Side-chain recognition between a minibinder and an NmrA family protein

An aspartate stood out on the target surface, set beside an arginine at one end of a helix whose exposed face was otherwise mostly small and nonpolar. The target was an NmrA family NAD(P)-binding protein from Actinomycetota, and its partner was a designed minibinder of 63 residues. All structures and outcomes described here were predicted by a model, and none was measured in an experiment.

Target sequence: MPGPGRAAMIAVTGASGALGGRVAVDAAVAAGVERIVYTSFFGAAPDTTFTFGRDHFHTEEHIKQTPLAWTFLRDNIYLDFMPVFVGEGGVIRGPAGDGRAAVVARDDIAASAAVALTEDGHAGAAYAMTGPEALTLAEVAQQVGQAAGRLVTYVPEARASRSPSGAPEWEIEGWVTSYAAIAAGELEPVSEDVERLTGRKPISLAGFLRDNQDSYRHLVKT

Starting binder sequence: MTEEERRRFMKFLRFLLVNLAALGSDVKEVFVISPSGEVFRLRVPPRPPEDDEEADRYIEQIG

This is the structural model for those sequences.
């Protein structure tokens, strides 16, 4: 008689790694879940420039105190969102300077998570999840523009020159600190961990845009 | 979760399900928590689903 299937958990958190994630982790433990793959953030530490990276660090430390067999996928910024950063007039704005980020595709995160859940040897491991290349926001803008058939540019800005918006202070700070982390070079290192886990090269921004035309449809002139 | 955020998250869940099924293991059920705290139950089929409609049959929001 075959044994019953096992339950596992993937906690995919938002940019904050917030308290809700810890409550859900504790509930999974109470229900008898034994295995978690957690999507953390690249370079998560208590003092990173990106404020949500600090939240991810604290969630990692919480998970380590549970009986769960854990694996952390410390994701770089998702390349899937690059067309969303393009504002009115075809401009990406922010205080990233000439910094680079090794942006990663969400499909590679999904594939890597599946491997970590199903293959022995990943419990207690943390992986740096990056795409194949570190890009400046000017290079991102160029690639999005080429895919959409229109000019897209990056305009670097000083953070201090921005007026407050109606958004909550924590959201504004997260947004600003993500660009600052790029400017500081904190997101530039490229890792081979996606390829080691999945057996295939990570998806590039150019490849994503080619295969996911819906991602920039809002930028295409009617 | 906005309609656009949900569409992107469902794409992630479908691809995760396909990979879980293709790799084959005794993991038959996976719970996924979205960035905004929604809970999804994935029942892992014995073979990868052939399209999005089939994949969606194995994905249920439960919270």
């Amino acid at each position: 008689m075959p044994g019953p299937g096992r339950a596992a958990m993937i906690a995919v958190t938002g940019a904050s790694g917030a308290l809700g994630g810890r409550v859900a982790v504790d509930a999974a433990v109470a229900a008898g879940v034994e295995r978690i793959v957690y999507t953390s953030f690249f370079g998560a530490a208590p003092d990173t420039t990106f404020t949500f990276g600090r939240d991810h660090f604290h969630t990692e430390e919480h998970i380590k105190q549970t009986p769960l067999a854990w694996t952390f996928l410390r994701d770089n910024i998702y390349l899937d969102f690059m067309p969303v950063f393009v504002g009115e007039g075809g401009v990406i704005r922010g205080p990233a300077g000439d910094g680079r980020a090794a942006v990663v595709a969400r499909d590679d995160i999904a594939a890597s998570a599946a491997v970590a859940l199903t293959e022995d040897g990943h419990a207690g491991a943390a992986y740096a999840m990056t795409g194949p290349e570190a890009l400046t926001l000017a290079e991102v803008a160029q690639q999005v523009g080429q895919a959409a058939g229109r000019l897209v540019t990056y305009v670097p800005e000083a953070r201090a020159s921005r007026s407050p918006s109606g958004a909550p202070e924590w959201e504004i700070e997260g947004w600003v600190t993500s660009y600052a982390a790029i400017a500081a070079g904190e997101l530039e290192p490229v890792s081979e961990d996606v390829e080691r886990l999945t057996g295939r090269k990570p998806i590039s921004l150019a490849g994503f845009l080619r295969d996911n035309q819906d991602s920039y449809r809002h930028l295409v002139k009617t | 979760m906005t309609e656009e955020e949900r569409r992107r998250f469902m794409k992630f869940l479908r691809f995760l399900l396909v990979n879980l099924a293709a790799l084959g293991s005794d993991v038959k059920e996976v719970f996924v928590i979205s960035p905004s705290g929604e809970v999804f139950r994935l029942r892992v089929p014995p073979r990868p689903p052939e399209d999005d409609e089939e994949a969606d049959r194995y994905i249920e929001q439960i919270g």

In the starting model, the binder's first helix lay along the target helix running from Arg106 to Thr118. A binder loop then led into a strand, which paired through backbone hydrogen bonds with the target's N-terminal segment around Ile10. Each mutant was built on, and compared with, the best design so far, called the baseline.

The edit p.Val30Ala left the ranking about level. In the binder's strand, Val30 had rested against target Ile10 and Leu117, whereas alanine only grazed target Ala8. Removing two methyl groups gave up nonpolar contact at no evident cost, suggesting that this packing was dispensable. The starting design remained the baseline.

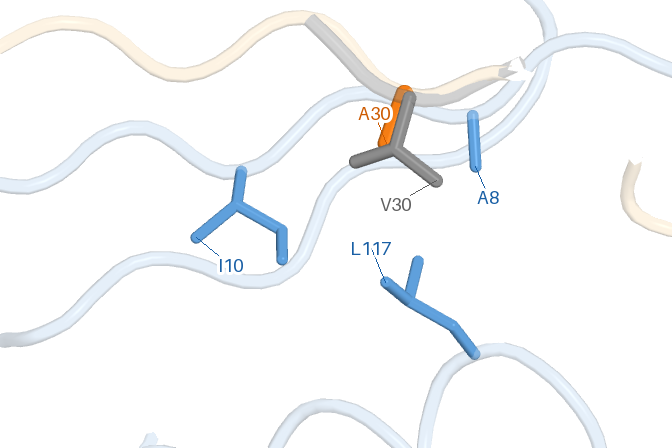
The edit p.Val30Ala is shown with the old side chain in gray, the new one in orange, and target Ala8, Ile10 and Leu117 in blue. Throughout, dashed lines are the polar contacts of just the one model drawn; the text follows the consensus of the predictions, so the two can differ.

With p.Phe9His, the mutant came out ahead in the prediction and became the baseline. Phe9, on the binder helix, had packed against target Val12, while the smaller, more polar histidine merely brushed target Val12 and Arg106. Next door, binder Arg8 gained a backbone hydrogen bond to target Arg106. The benefit may therefore have come from how the helix settled, more than from any contact of the histidine itself.

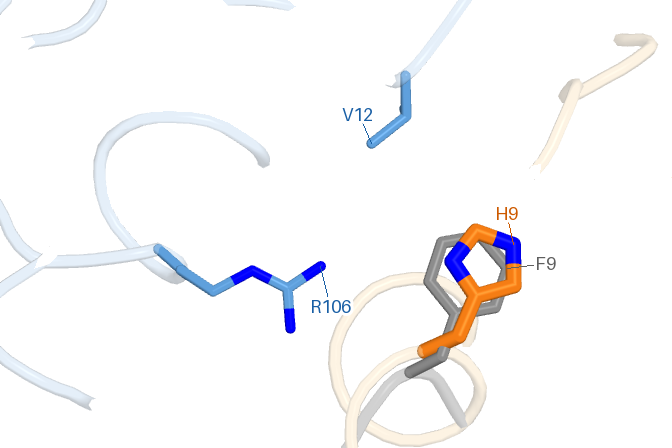
The edit p.Phe9His is shown with target Val12 and Arg106.

The p.Ser34Arg mutant ranked about the same and was set aside. Ser34 of the binder strand had lightly touched target Val12, and arginine found no lasting partner. Binder Leu20 gained contact with target Leu117, but the binder loop lost its links from Asp26 to target Arg6 and from Lys28 to target Gly5. These changes either balanced or mattered little.

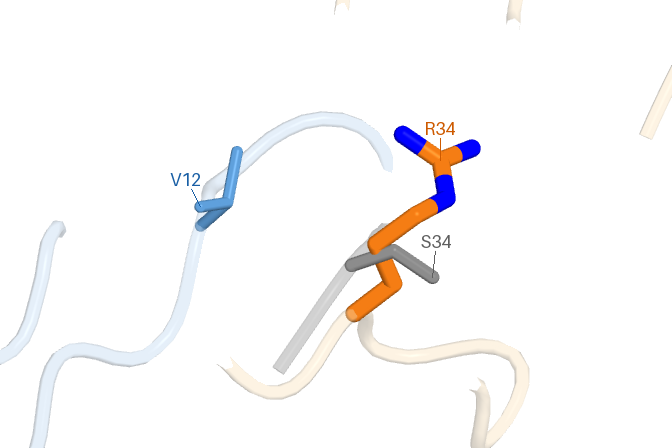
The edit p.Ser34Arg appears beside target Val12.

Together, p.Leu20Gln and p.Leu23Tyr ranked far lower, and neither was kept. Both leucines of the binder helix had covered target Ala114, with Leu23 also reaching target Val115. The mutant could not be placed reliably on the target, so its contacts were unknown. A polar amide and a bulky phenol plausibly suited this nonpolar patch poorly, although neither edit could be blamed alone.

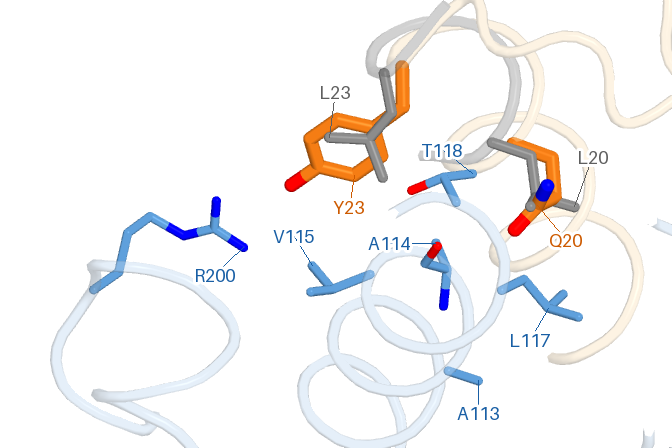
The edits p.Leu20Gln and p.Leu23Tyr are drawn with target residues including Ala114, Val115 and Leu117.

The pair p.Ile33Leu and p.Pro35Lys was expected to reduce affinity greatly and was dropped. Binder Ile33 had packed against target Met9 and Ala24 and formed backbone hydrogen bonds with target Ile10 and Val12. Leucine kept only the Ala24 contact. Binder Pro35 had lain against target Thr13 and Gly14, while lysine retained Gly14 and added backbone hydrogen bonding to target Ser16. Binder Val32 also lost target Val12. Disrupted strand pairing was a likely cause, whether it arose from moving the side-chain branch or from losing proline's rigidity.

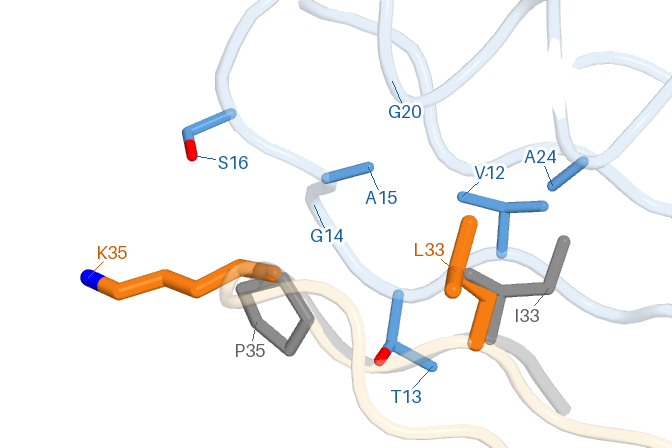
The edits p.Ile33Leu and p.Pro35Lys are shown with target Val12 through Ser16, Gly20 and Ala24.

The mutant carrying p.Ser25Gln came out behind in the prediction, so serine stayed. Ser25, in the binder loop, had nestled against target Thr118, but glutamine held no stable contact. A new salt bridge from binder Lys11 to target Asp107, and packing of binder Leu20 against target Leu117, did not compensate. A short side chain seemed to fit this turn better.

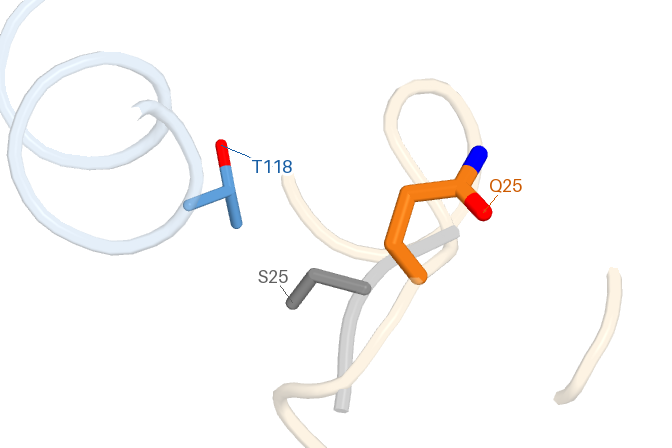
The edit p.Ser25Gln appears beside target Thr118.

Combining p.His9Ile with p.Asn19Val put the mutant far behind in the prediction, and the baseline stood. At binder position 9, isoleucine kept only the faint contact with target Arg106. Farther along the binder helix, Asn19 had touched target Ala111, whereas valine met target Ala114. Both edits replaced hydrogen-bonding side chains with beta-branched hydrocarbons, which may have changed how the helix sat, but the contacts did not explain so large a loss.

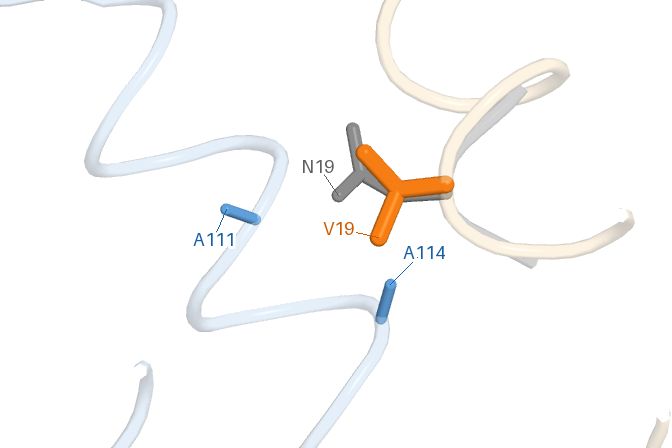
The edit p.Asn19Val is drawn with target Ala111 and Ala114.

The edit p.Val30Leu ranked far lower and was discarded. Where the binder's valine had met target Ile10 and Leu117, leucine lay against target Met9. The preceding binder loop lost contacts with target Gly5, Arg6 and Thr118, although binder Leu20 gained target Leu117. Since alanine had been tolerated, the difficulty probably lay in accommodating leucine, which branches farther from the backbone than valine does.

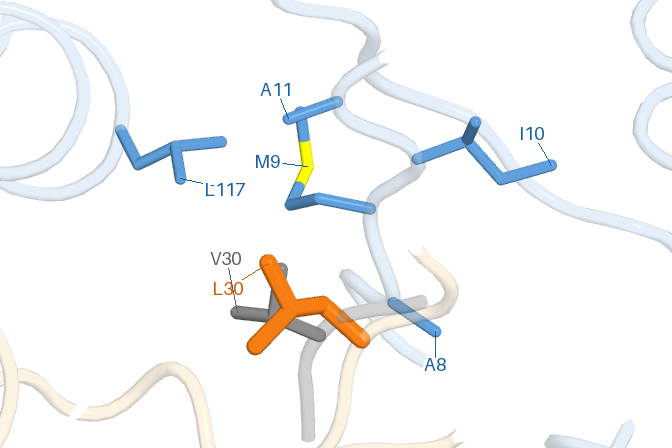
The edit p.Val30Leu is shown with target Ala8 through Ala11 and Leu117.

Made together, p.Arg8Ile and p.Phe15Tyr were expected to enhance affinity, and both entered the baseline alongside His9. Binder Ile8 preserved arginine's contact with target Phe81 and packed against target Arg106 in place of the earlier backbone hydrogen bond. Binder Tyr15 covered target Asp107 and Ala110, just as phenylalanine had. Binder Lys11 also gained a salt bridge to target Asp107, and binder Leu20 reached target Leu117. Removing a positive charge near Arg106 may have helped, as may adding a hydroxyl at this polar end of the site, but the two effects were not separated.

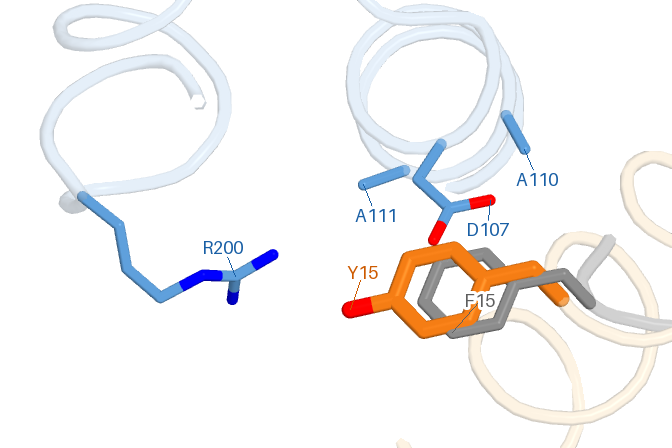
The edit p.Phe15Tyr appears with target Asp107, Ala110, Ala111 and Arg200.

Reversing a charge with p.Glu29Arg made no appreciable difference to the prediction, and glutamate was retained. Glu29, at the start of the binder strand, had only skimmed target Ala8. Arginine packed against target Ala7 and formed backbone hydrogen bonds with target Arg6 and Ala8. Extra contact with this probably flexible tail appeared to be worth little.

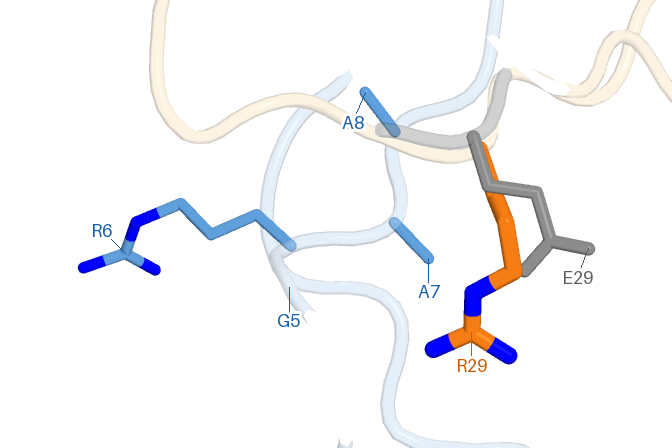
The edit p.Glu29Arg is drawn with target Gly5, Arg6, Ala7 and Ala8.

The p.Lys11Leu mutant ranked level with the baseline and was not adopted. Lys11 of the binder helix had formed a salt bridge with target Asp107, while leucine had no persistent partner. Binder Tyr15 meanwhile shifted from target Ala110 to Arg106. The bridge seemed expendable, as exposed ion pairs often are when water competes for both charges.

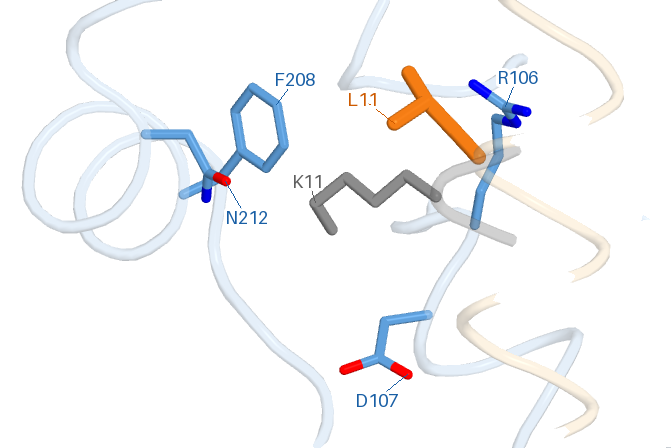
The edit p.Lys11Leu is shown with target Arg106, Asp107, Phe208 and Asn212.

The edit p.Asn19His ranked higher and was carried into the baseline. Binder Asn19 had simply rested against target Ala111. Histidine packed against target Ala110 and Ala111 and hydrogen-bonded to both the backbone and the side chain of target Asp107. Binder Lys11 lost its salt bridge, binder Leu20 lost target Leu117, and binder Tyr15 exchanged target Ala110 for Arg106. The imidazole probably suited this boundary between polar and nonpolar surface, offering a flat ring to the alanines and hydrogen bonding to the aspartate, a combination that neither asparagine nor valine had provided.

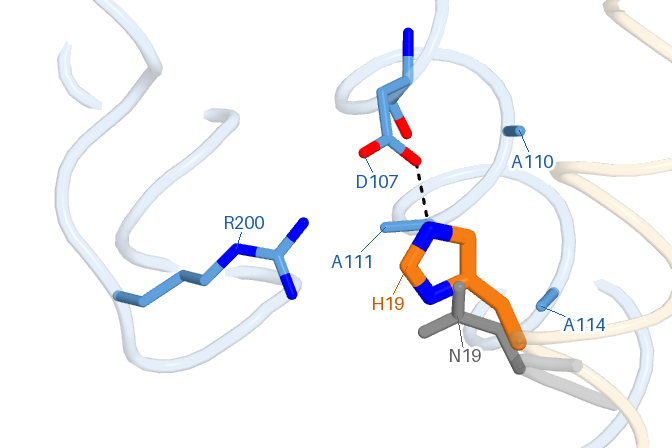
The edit p.Asn19His appears with target residues including Asp107, Ala110 and Ala111.

Predicted affinity was essentially unchanged by p.Val30Ile, so valine stayed. In this baseline, binder Val30 touched target Leu117. Isoleucine kept that contact and added target Ala8, while binder Leu16 gained target Ile10. Isoleucine has the size of leucine but the branching of valine, which suggested that shape, more than volume, had counted against leucine in the earlier baseline.

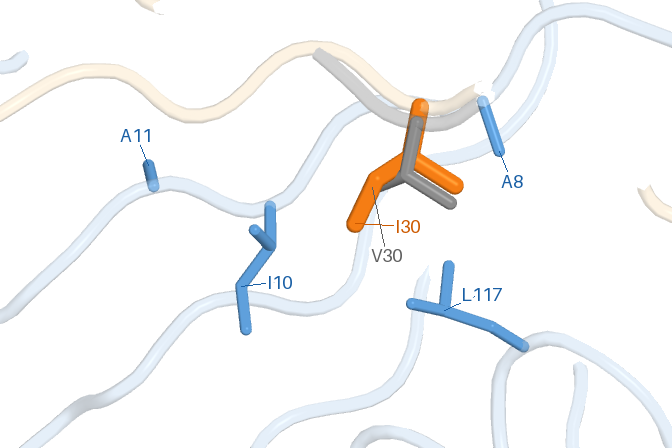
The edit p.Val30Ile is drawn with target Ala8, Ile10, Ala11 and Leu117.

With p.Tyr15Arg, the mutant came out neither ahead nor behind, and tyrosine was retained. The binder's ring had lain against target Arg106 and Asp107, whereas arginine formed a salt bridge with Asp107. Aromatic packing and charge pairing appeared to be comparable ways of meeting this part of the target.

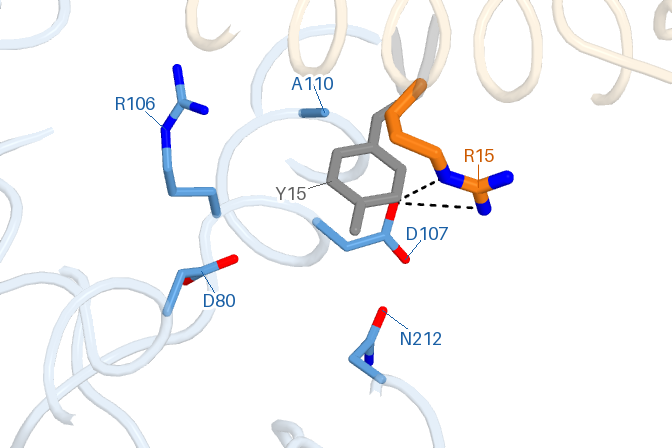
The edit p.Tyr15Arg is shown with target residues including Arg106, Asp107 and Ala110.

Shortening a side chain through p.Ile33Val left the ranking much as it was, and the baseline held. Both binder residues packed against target Ile10 and Ala24, although the backbone hydrogen bond moved from target Thr13 to Ala11. Valine thus preserved both beta-branching and strand pairing, and isoleucine's extra carbon seemed unnecessary.

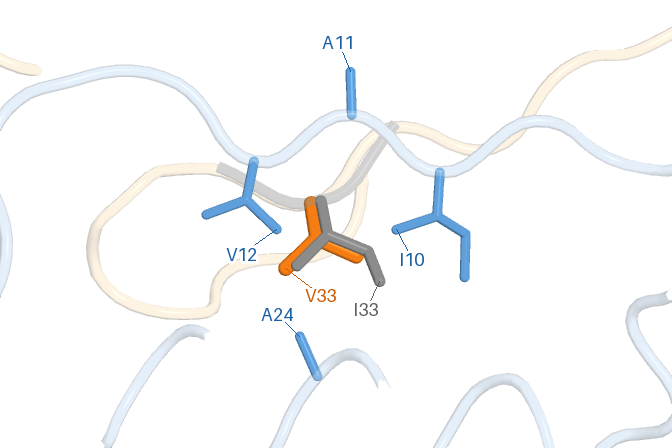
The edit p.Ile33Val appears with target Ile10, Ala11, Val12 and Ala24.

The mutant bearing p.Ile8Glu and p.Glu29Phe ranked on a par with the baseline, and neither edit was kept. Like Ile8 in this baseline, binder Glu8 touched target Phe81 and made a backbone hydrogen bond to target Arg106, to which it added a salt bridge. Binder Glu29 had grazed target Arg6 and Ala8, and phenylalanine made similarly faint contact with target Ala7, Ala8 and Met9. Both positions seemed permissive, though opposing effects could have cancelled.

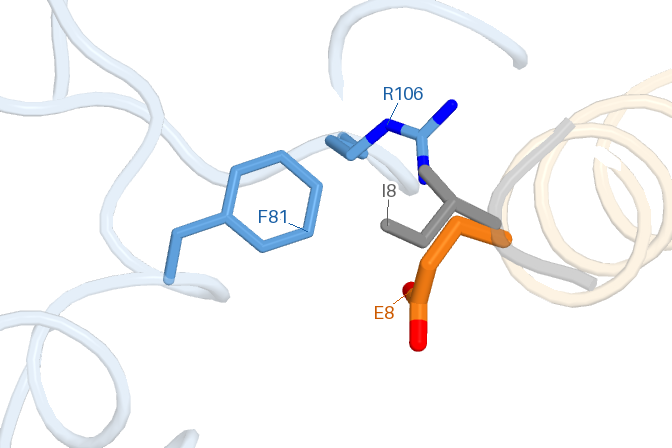
The edit p.Ile8Glu is drawn with target Phe81 and Arg106.

The best design overall carried p.Arg8Ile, p.Phe9His, p.Phe15Tyr and p.Asn19His, all on the binder's first helix. It ranked far higher than the starting design, and its interface was predicted with confidence.

Final binder sequence: MTEEERRIHMKFLRYLLVHLAALGSDVKEVFVISPSGEVFRLRVPPRPPEDDEEADRYIEQIG

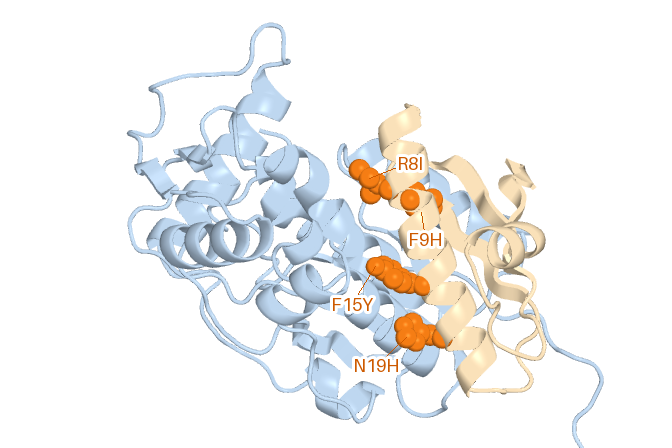
The whole final complex is shown with the target in pale blue, the binder in pale orange, and side chains that differ from the start as orange spheres.

The predictions favored a binder helix that matched the changing polarity of the target helix. Nonpolar binder Phe12, Leu16, Leu20 and Leu23 covered target Ile109, Ala110, Ala114 and Val115, although Phe12 and Leu16 were never varied. Toward target Asp107, the favored choice was histidine at binder position 19, able both to pack and to hydrogen-bond, with tyrosine or arginine at 15. Near target Phe81 and Arg106, the leading designs had isoleucine or glutamate at binder position 8 and histidine at 9.

In the binder's loop and strand, the predictions favored a small serine at 25, alanine or a beta-branched residue at 30, and isoleucine or valine at 33, with Pro35 retained and the backbone paired to the target. They weighed against glutamine at 25 and leucine at 30, and against the joint replacements tried at 20 and 23, at 33 and 35, and at 9 and 19. Added salt bridges and further contacts with the target's tail brought no consistent predicted gain.